# Side-chain swaps in a minibinder against a Fibrobacter OmpA family protein

The target was an OmpA family protein from Fibrobacter sp., possibly just one domain of it. The site was a mostly helical surface with a short adjoining loop.

Target sequence: MTKHMTLMWVAIAVASLALAGCQKKVTKVEPIPEPPPPVVIEEPEPPPPPPPEPVVEDITGRLNELLLPLYFDFDRSDLKQEAISRLEMLASFLRDHPSVRLMAQGHADERGSSEYNMGLGENRSKSARSYLISYGISADRLEVTSYGEERLASFNCSEDDYCHGQNRRVDWQILAK

Starting 63-residue minibinder: MSKLEREYKKYAKFREEFEKKDGKDAVEENLKELEKALEENGFLISEGFEEILEKLKEKFINR

This is the structural model for those sequences.
Amino acid sequence: MTKHMTLMWVAIAVASLALAGCQKKVTKVEPIPEPPPPVVIEEPEPPPPPPPEPVVEDITGRLNELLLPLYFDFDRSDLKQEAISRLEMLASFLRDHPSVRLMAQGHADERGSSEYNMGLGENRSKSARSYLISYGISADRLEVTSYGEERLASFNCSEDDYCHGQNRRVDWQILAK
Amino acid sequence: MSKLEREYKKYAKFREEFEKKDGKDAVEENLKELEKALEENGFLISEGFEEILEKLKEKFINR
């Protein structure tokens, strides 16, 4: 240990001596009185104008129109034609606004077990997400979740399939704009 | 033409335009993301979409 530490210190000292051994010629130059500079007051350069701030487009109104719920038939998670048409418009919007991120929230009506309906909601949200990916939207912009039958939009449906149909849906949450 | 073939042609046409705009590598990356999503989801877009995906891969990846 001590030998190696000593050698390391000697190497540093040798490098310092080499620098000190390089003599620089100092030329004595008598300063000539320089005239006072003609510019006494430097007006500070005005800071360059800030770059034009990008105009923040208010997309919330348009996005809300595109994010109306997607509806599904009983016990199905495949996309109906109306949902496909809306998703095509939504995909076009998302391509034009790359900062937008969404969560698809899947739901079921209250018929069936809670576990089954959780899975059905998950499949519905995944169907919507996969469709958007199929039209060029990056997967990391799209989150999915399921609420199953836990967040009904319509209640006391009994045998009224129109009523149940309001619950068989994917809702959207805006995660970023 | 069948419903499946009509649907395939719609996706293929989109990808031709996608490739013109964003290049071949972007189309291939998107199809790989789509395949991954469908494998995780069990091919839930529509009935028979797995066949559409294979045809898209043949046209835009394995050309």

Every structure and outcome here was computed rather than measured.

Initially, the binder's first helix lay against target E88, R95 and S134 to G136. Its second helix and the following loop covered target residues between N123 and A139. All swaps were in the binder, and each variant was built on the current lead, the best design up to that point.

## 1. N to W at position 41

N41, in the second helix, rested against target K126. This variant was predicted to be a far worse binder than the starting design. It could not be placed reliably on the target, perhaps because the indole was too bulky for that spot.

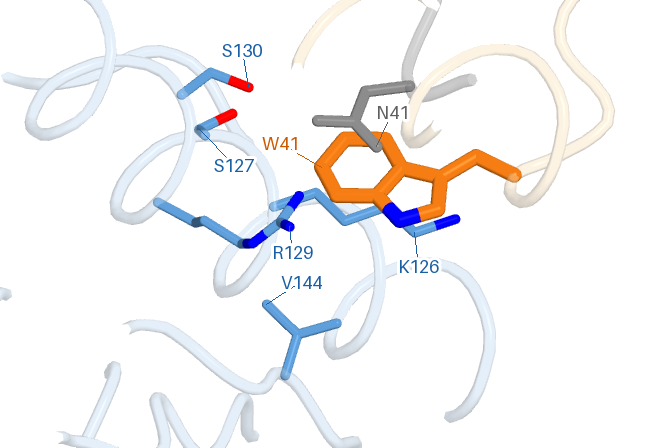
N to W at position 41, overlaid on the earlier pose, with the old side chain gray, the new one orange and target residues, including K126 and S130, blue. These views use one predicted model apiece and draw its polar contacts as dashes; some don't hold up in repeat predictions, and the text doesn't count them.

## 2. Y to M at position 11

Y11, in the first helix, lay against target S134 and Y135. The variant was expected to lose much of its affinity. No dependable binding mode emerged, suggesting that flexible methionine could not replace the flat phenol ring.

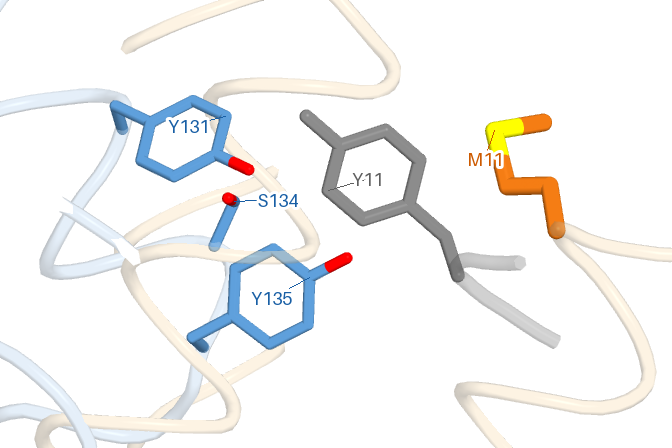
Y to M at position 11, overlaid on the earlier pose near target Y131, S134 and Y135.

## 3. F to G at position 49

F49, in the third helix, only grazed target S134. By the model's reckoning, this variant was a weaker binder than the current lead. Its placement was uncertain. So slight a contact explained little, but glycine may have loosened the binder's own helix and core.

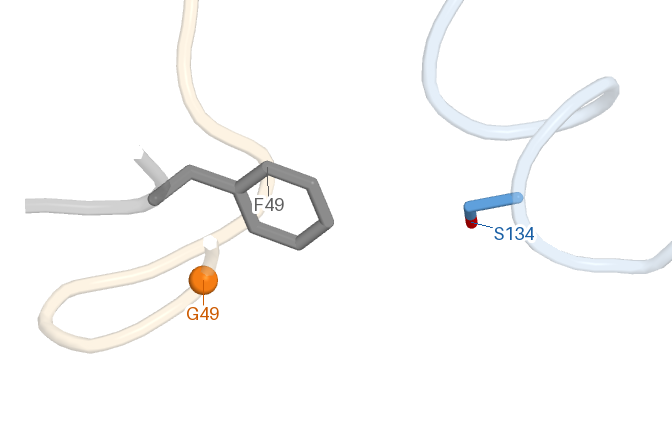
F to G at position 49, beside target S134.

## 4. E to F at position 33, A to F at 37, L to Y at 44

In the second helix, E33 touched target S138 and A139, while A37 brushed R129, S130 and I133. Binder loop residue L44 contacted target N123 and S127, with a backbone hydrogen bond to the latter. Against the current lead, the variant ranked far lower for predicted binding. It had no convincing docked position. Three new rings may have crowded the interface, though none could be blamed individually.

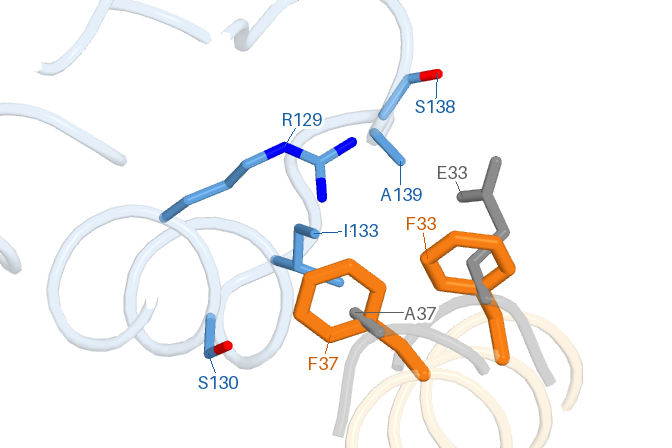
E to F at position 33 and A to F at 37, near target S130, I133 and A139.

## 5. R to Y at position 15

R15, in the first helix, hydrogen-bonded to the backbone of target S134. Following the swap, predicted binding was greatly enhanced, and this variant became the current lead.

Y15 kept that bond. Binder Y11 gained a hydrogen bond to target S134, N30 reached target G136 and F43 reached target N123, while L44 let go of target S127. The stiffer tyrosine probably seated the helix better while still serving as a donor.

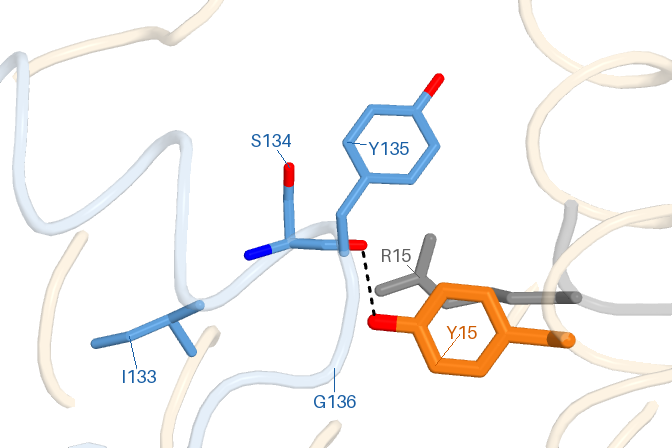
R to Y at position 15, beside target I133 to G136.

## 6. Y to E at position 11

Y11 now hydrogen-bonded to target S134 and still touched Y135. Modelled binding of this mutant was sharply diminished. The binder docked differently, with E11 forming a salt bridge to target K126. That charge pair apparently could not make up for the lost ring.

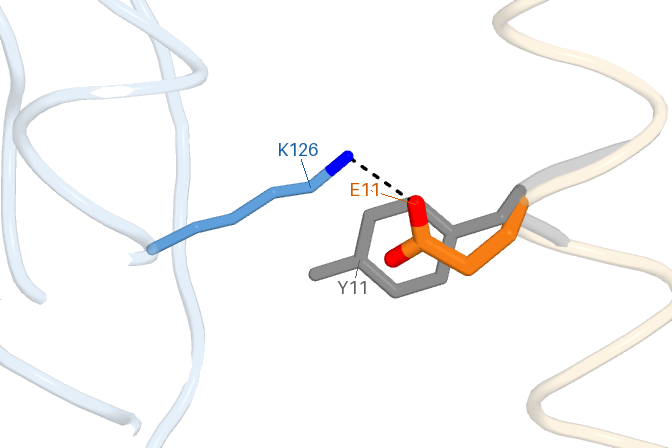
Y to E at position 11, near target K126, with the old binder overlaid on the new pose.

## 7. E to D at position 7, D to Y at 22, E to D at 33

E7 and D22, in the first helix, had no lasting target contacts. E33 touched target A139 and hydrogen-bonded to its backbone. The variant was predicted to be about as good a binder as the current lead, which stayed in place.

D33 kept both interactions, D7 made none, and Y22 skimmed target R95. Binder F18 also reached R95, and N30 bonded to the backbone of target I137. These additions were either worth little or offset by a cost elsewhere.

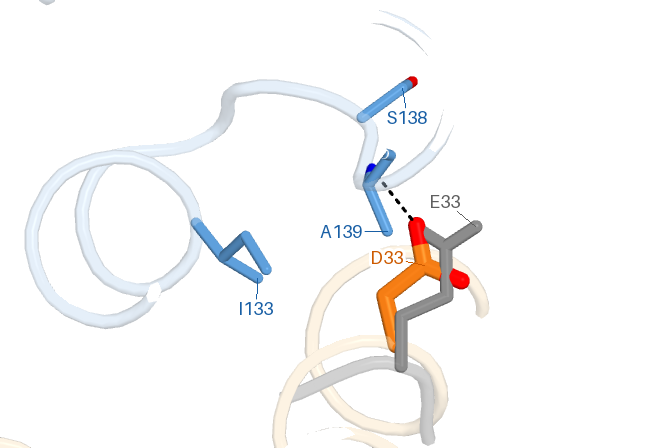
E to D at position 33, near target I133, S138 and A139.

## 8. F to Y at position 14

F14, in the first helix, nestled among target R95, Y135 and G136. A large loss of affinity was predicted. Y14 retained only Y135, and other contacts were reshuffled. The added hydroxyl probably did not fit a snug site suited to a nonpolar ring tip.

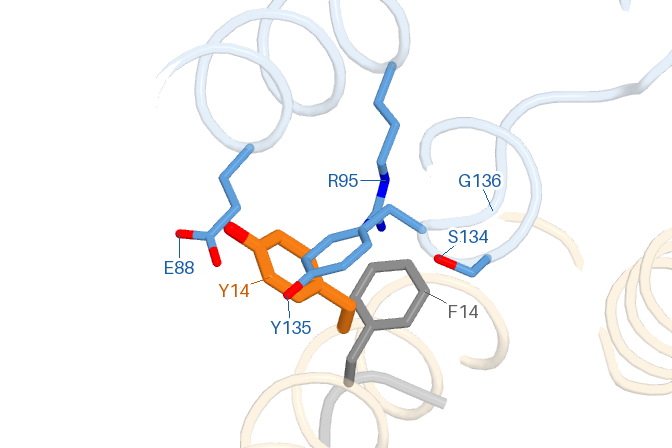
F to Y at position 14, near target R95, Y135 and G136.

## 9. I to V at position 45

I45, in the binder's loop, sat against target S130 and Y131. The model judged this variant a weaker binder than the current lead. V45 touched only Y131, while binder F43 moved from target N123 to S130. One carbon smaller, valine seemingly could not span both residues.

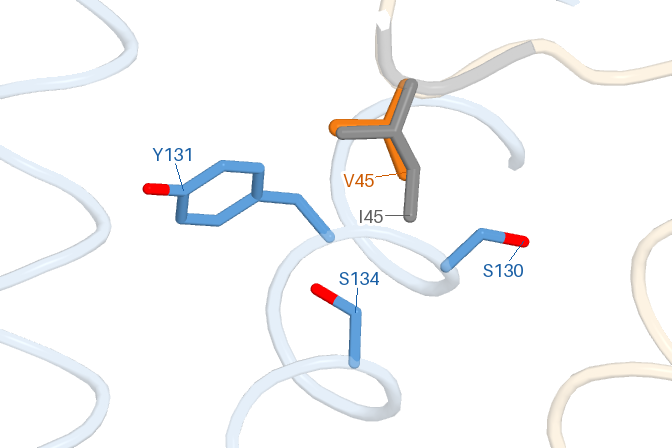
I to V at position 45, near target S130, Y131 and S134.

## 10. F to M at position 18

F18, in the first helix, covered target G136. Compared with the current lead, the variant ranked far lower for computed binding. No trustworthy complex resulted. Glycine leaves its backbone exposed, and a flat ring probably covered that surface better than a flexible chain.

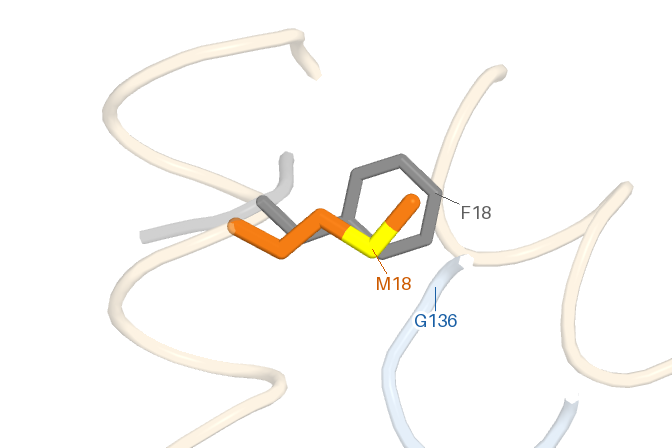
F to M at position 18, beside target G136.

## 11. Y to I at position 11, L to F at 34, A to L at 37

Y11 engaged target S134 and Y135. In the second helix, L34 pressed against target I133 and S134, and A37 lightly met R129, S130 and I133. After these swaps, predicted binding was greatly reduced.

I11 kept the packing without the hydrogen bond, F34 held only target S134, and L37 contacted target S130 and I133. The binder shifted, gaining some contacts but losing others at target I133, G136 and A139. Extra bulk may have displaced it, but the swaps' effects could not be separated.

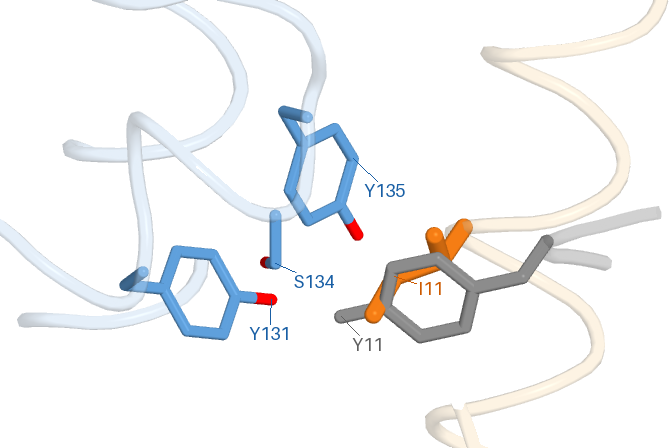
Y to I at position 11, near target Y131, S134 and Y135.

## 12. F to L at position 18

F18 still lay over target G136. This mutant's computed binding was severely diminished. The model could not place it with confidence. Together with the methionine result, this suggested that hydrophobicity without a ring was insufficient here.

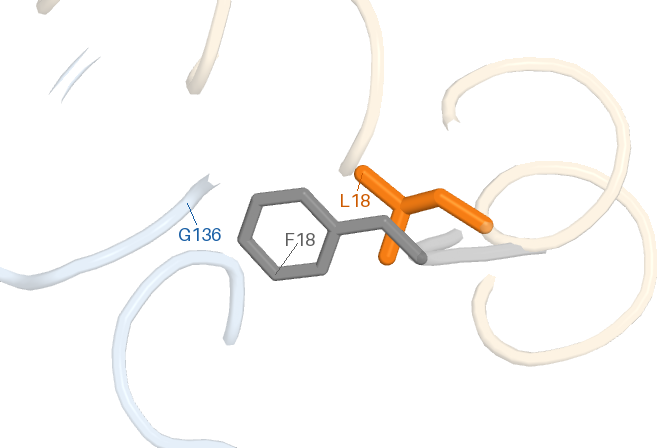
F to L at position 18, beside target G136.

## 13. L to S at position 34

L34 leaned on target I133 and S134. The variant was modelled as a much worse binder than the current lead. It lacked a reliable orientation, probably because small, polar serine left target I133 without its hydrophobic partner.

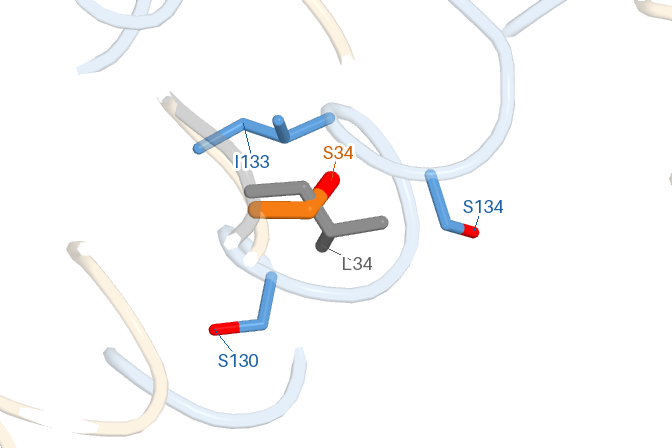
L to S at position 34, overlaid on the earlier pose near target S130, I133 and S134.

## 14. E to R at position 33

E33 hydrogen-bonded to the backbone of target A139. Affinity was expected to fall steeply with this swap. No clear docking emerged. A carboxylate can accept a hydrogen bond from a backbone NH, whereas arginine's side chain cannot, which may explain the loss.

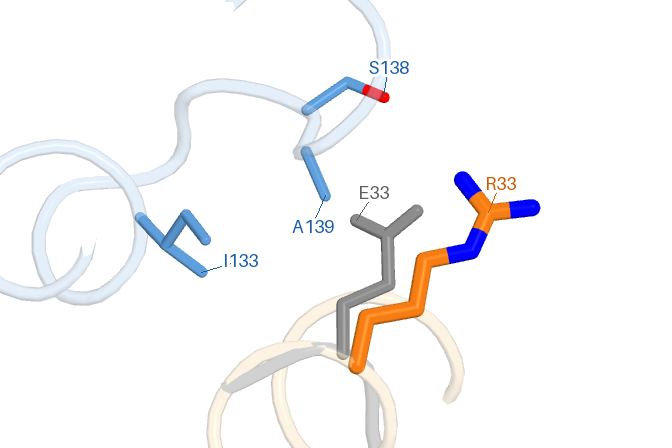
E to R at position 33, overlaid on the earlier pose near target I133, S138 and A139.

## 15. E to L at position 33, L to P at 34, L to A at 38

Along the second helix, E33 held target A139, L34 met I133 and S134, and L38 just reached S130. The variant ranked far below the current lead for predicted binding. Its position on the target was unresolved. The lost acid, a helix-breaking proline and reduced packing could all have contributed.

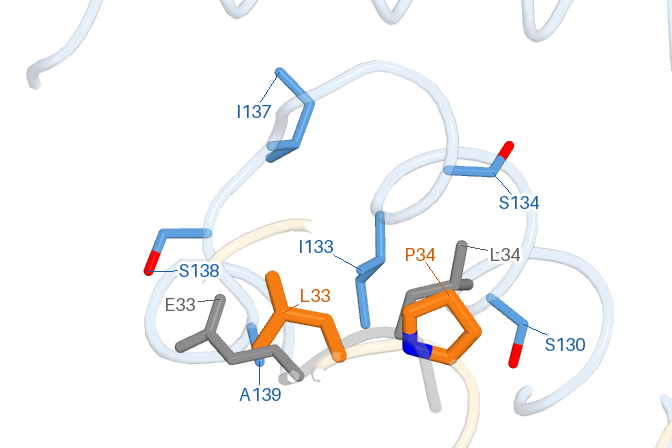
E to L at position 33 and L to P at 34, overlaid on the earlier pose near target I133, S134 and A139.

## 16. D to Y at position 22, E to D at 33, N to Q at 41

D22 had no steady partner on the target, E33 bonded to target A139, and N41 touched target K126. Following these swaps, modelled binding was greatly enhanced, making this the current lead.

Q41 kept the K126 contact and added a hydrogen bond to target S130. D33 still held A139, and Y22 grazed target R95. Binder K21 gained a salt bridge to target D96, while F18 and F43 picked up target R95 and S127, respectively.

Glutamine's longer reach was a plausible cause, since the other two swaps brought no net gain in variant 7. That variant also changed position 7, however, so Q41 was never isolated.

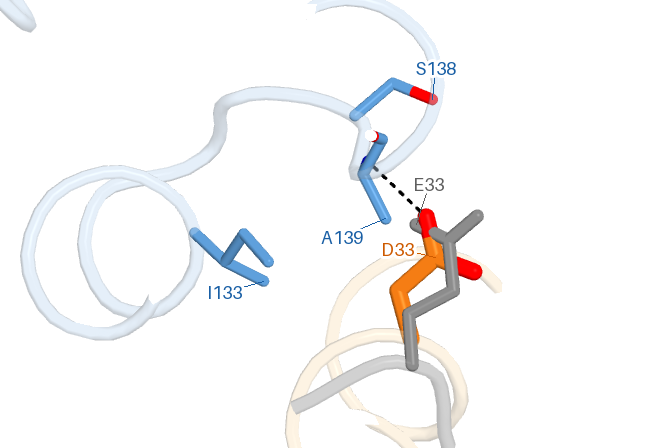
E to D at position 33, beside target I133, S138 and A139.

## 17. I to V at position 45

In the new lead, I45 still bridged target S130 and Y131. The mutant's predicted binding was strongly diminished. V45 made no persistent target contact, and binder F43 lost target K126. As before, isoleucine's extra carbon seemed to help anchor the loop.

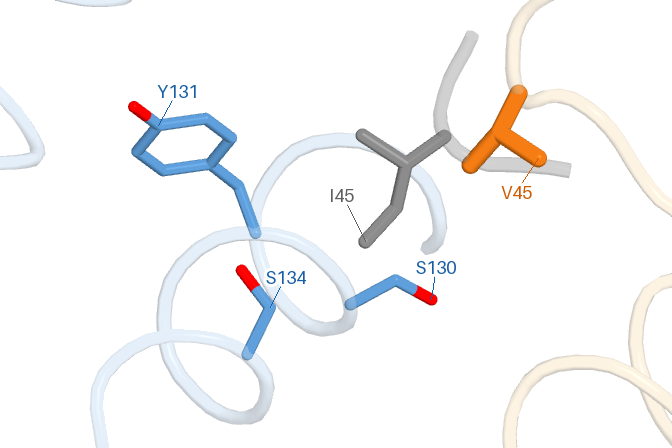
I to V at position 45, beside target S130, Y131 and S134.

## What this target wants from a binder

The best design was variant 16, carrying Y15, Y22, D33 and Q41, and it was predicted to bind far better than the start.

Final sequence: MSKLEREYKKYAKFYEEFEKKYGKDAVEENLKDLEKALEEQGFLISEGFEEILEKLKEKFINR

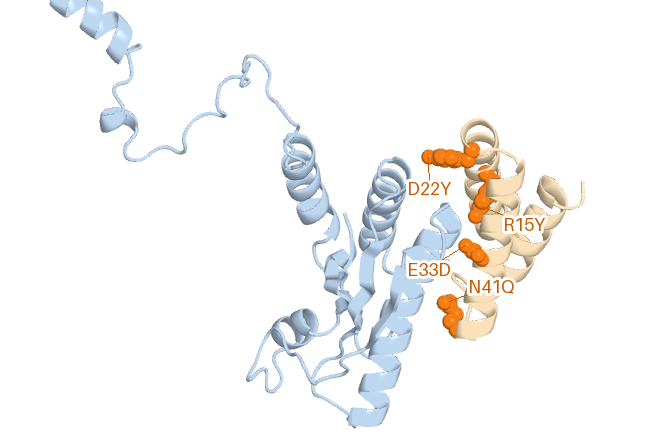
The final complex, with the target pale blue, the binder pale orange and side chains that differ from the start as orange spheres.

The predictions favored an aromatic face on the binder's first helix: tyrosines at 11 and 15 to hydrogen-bond with target S134, and phenylalanines at 14 and 18 against target R95 and G136. On the second helix, they favored an acid at 33 for the backbone of target A139, leucine at 34 against target I133, and probably glutamine at 41 to reach target S130. In the loop, they preferred isoleucine at 45 across target S130 and Y131.

They disfavored removing the rings at 11, 18 or 49, adding a hydroxyl at 14, reversing the charge at 33, shrinking 34 or 45, and putting tryptophan at 41.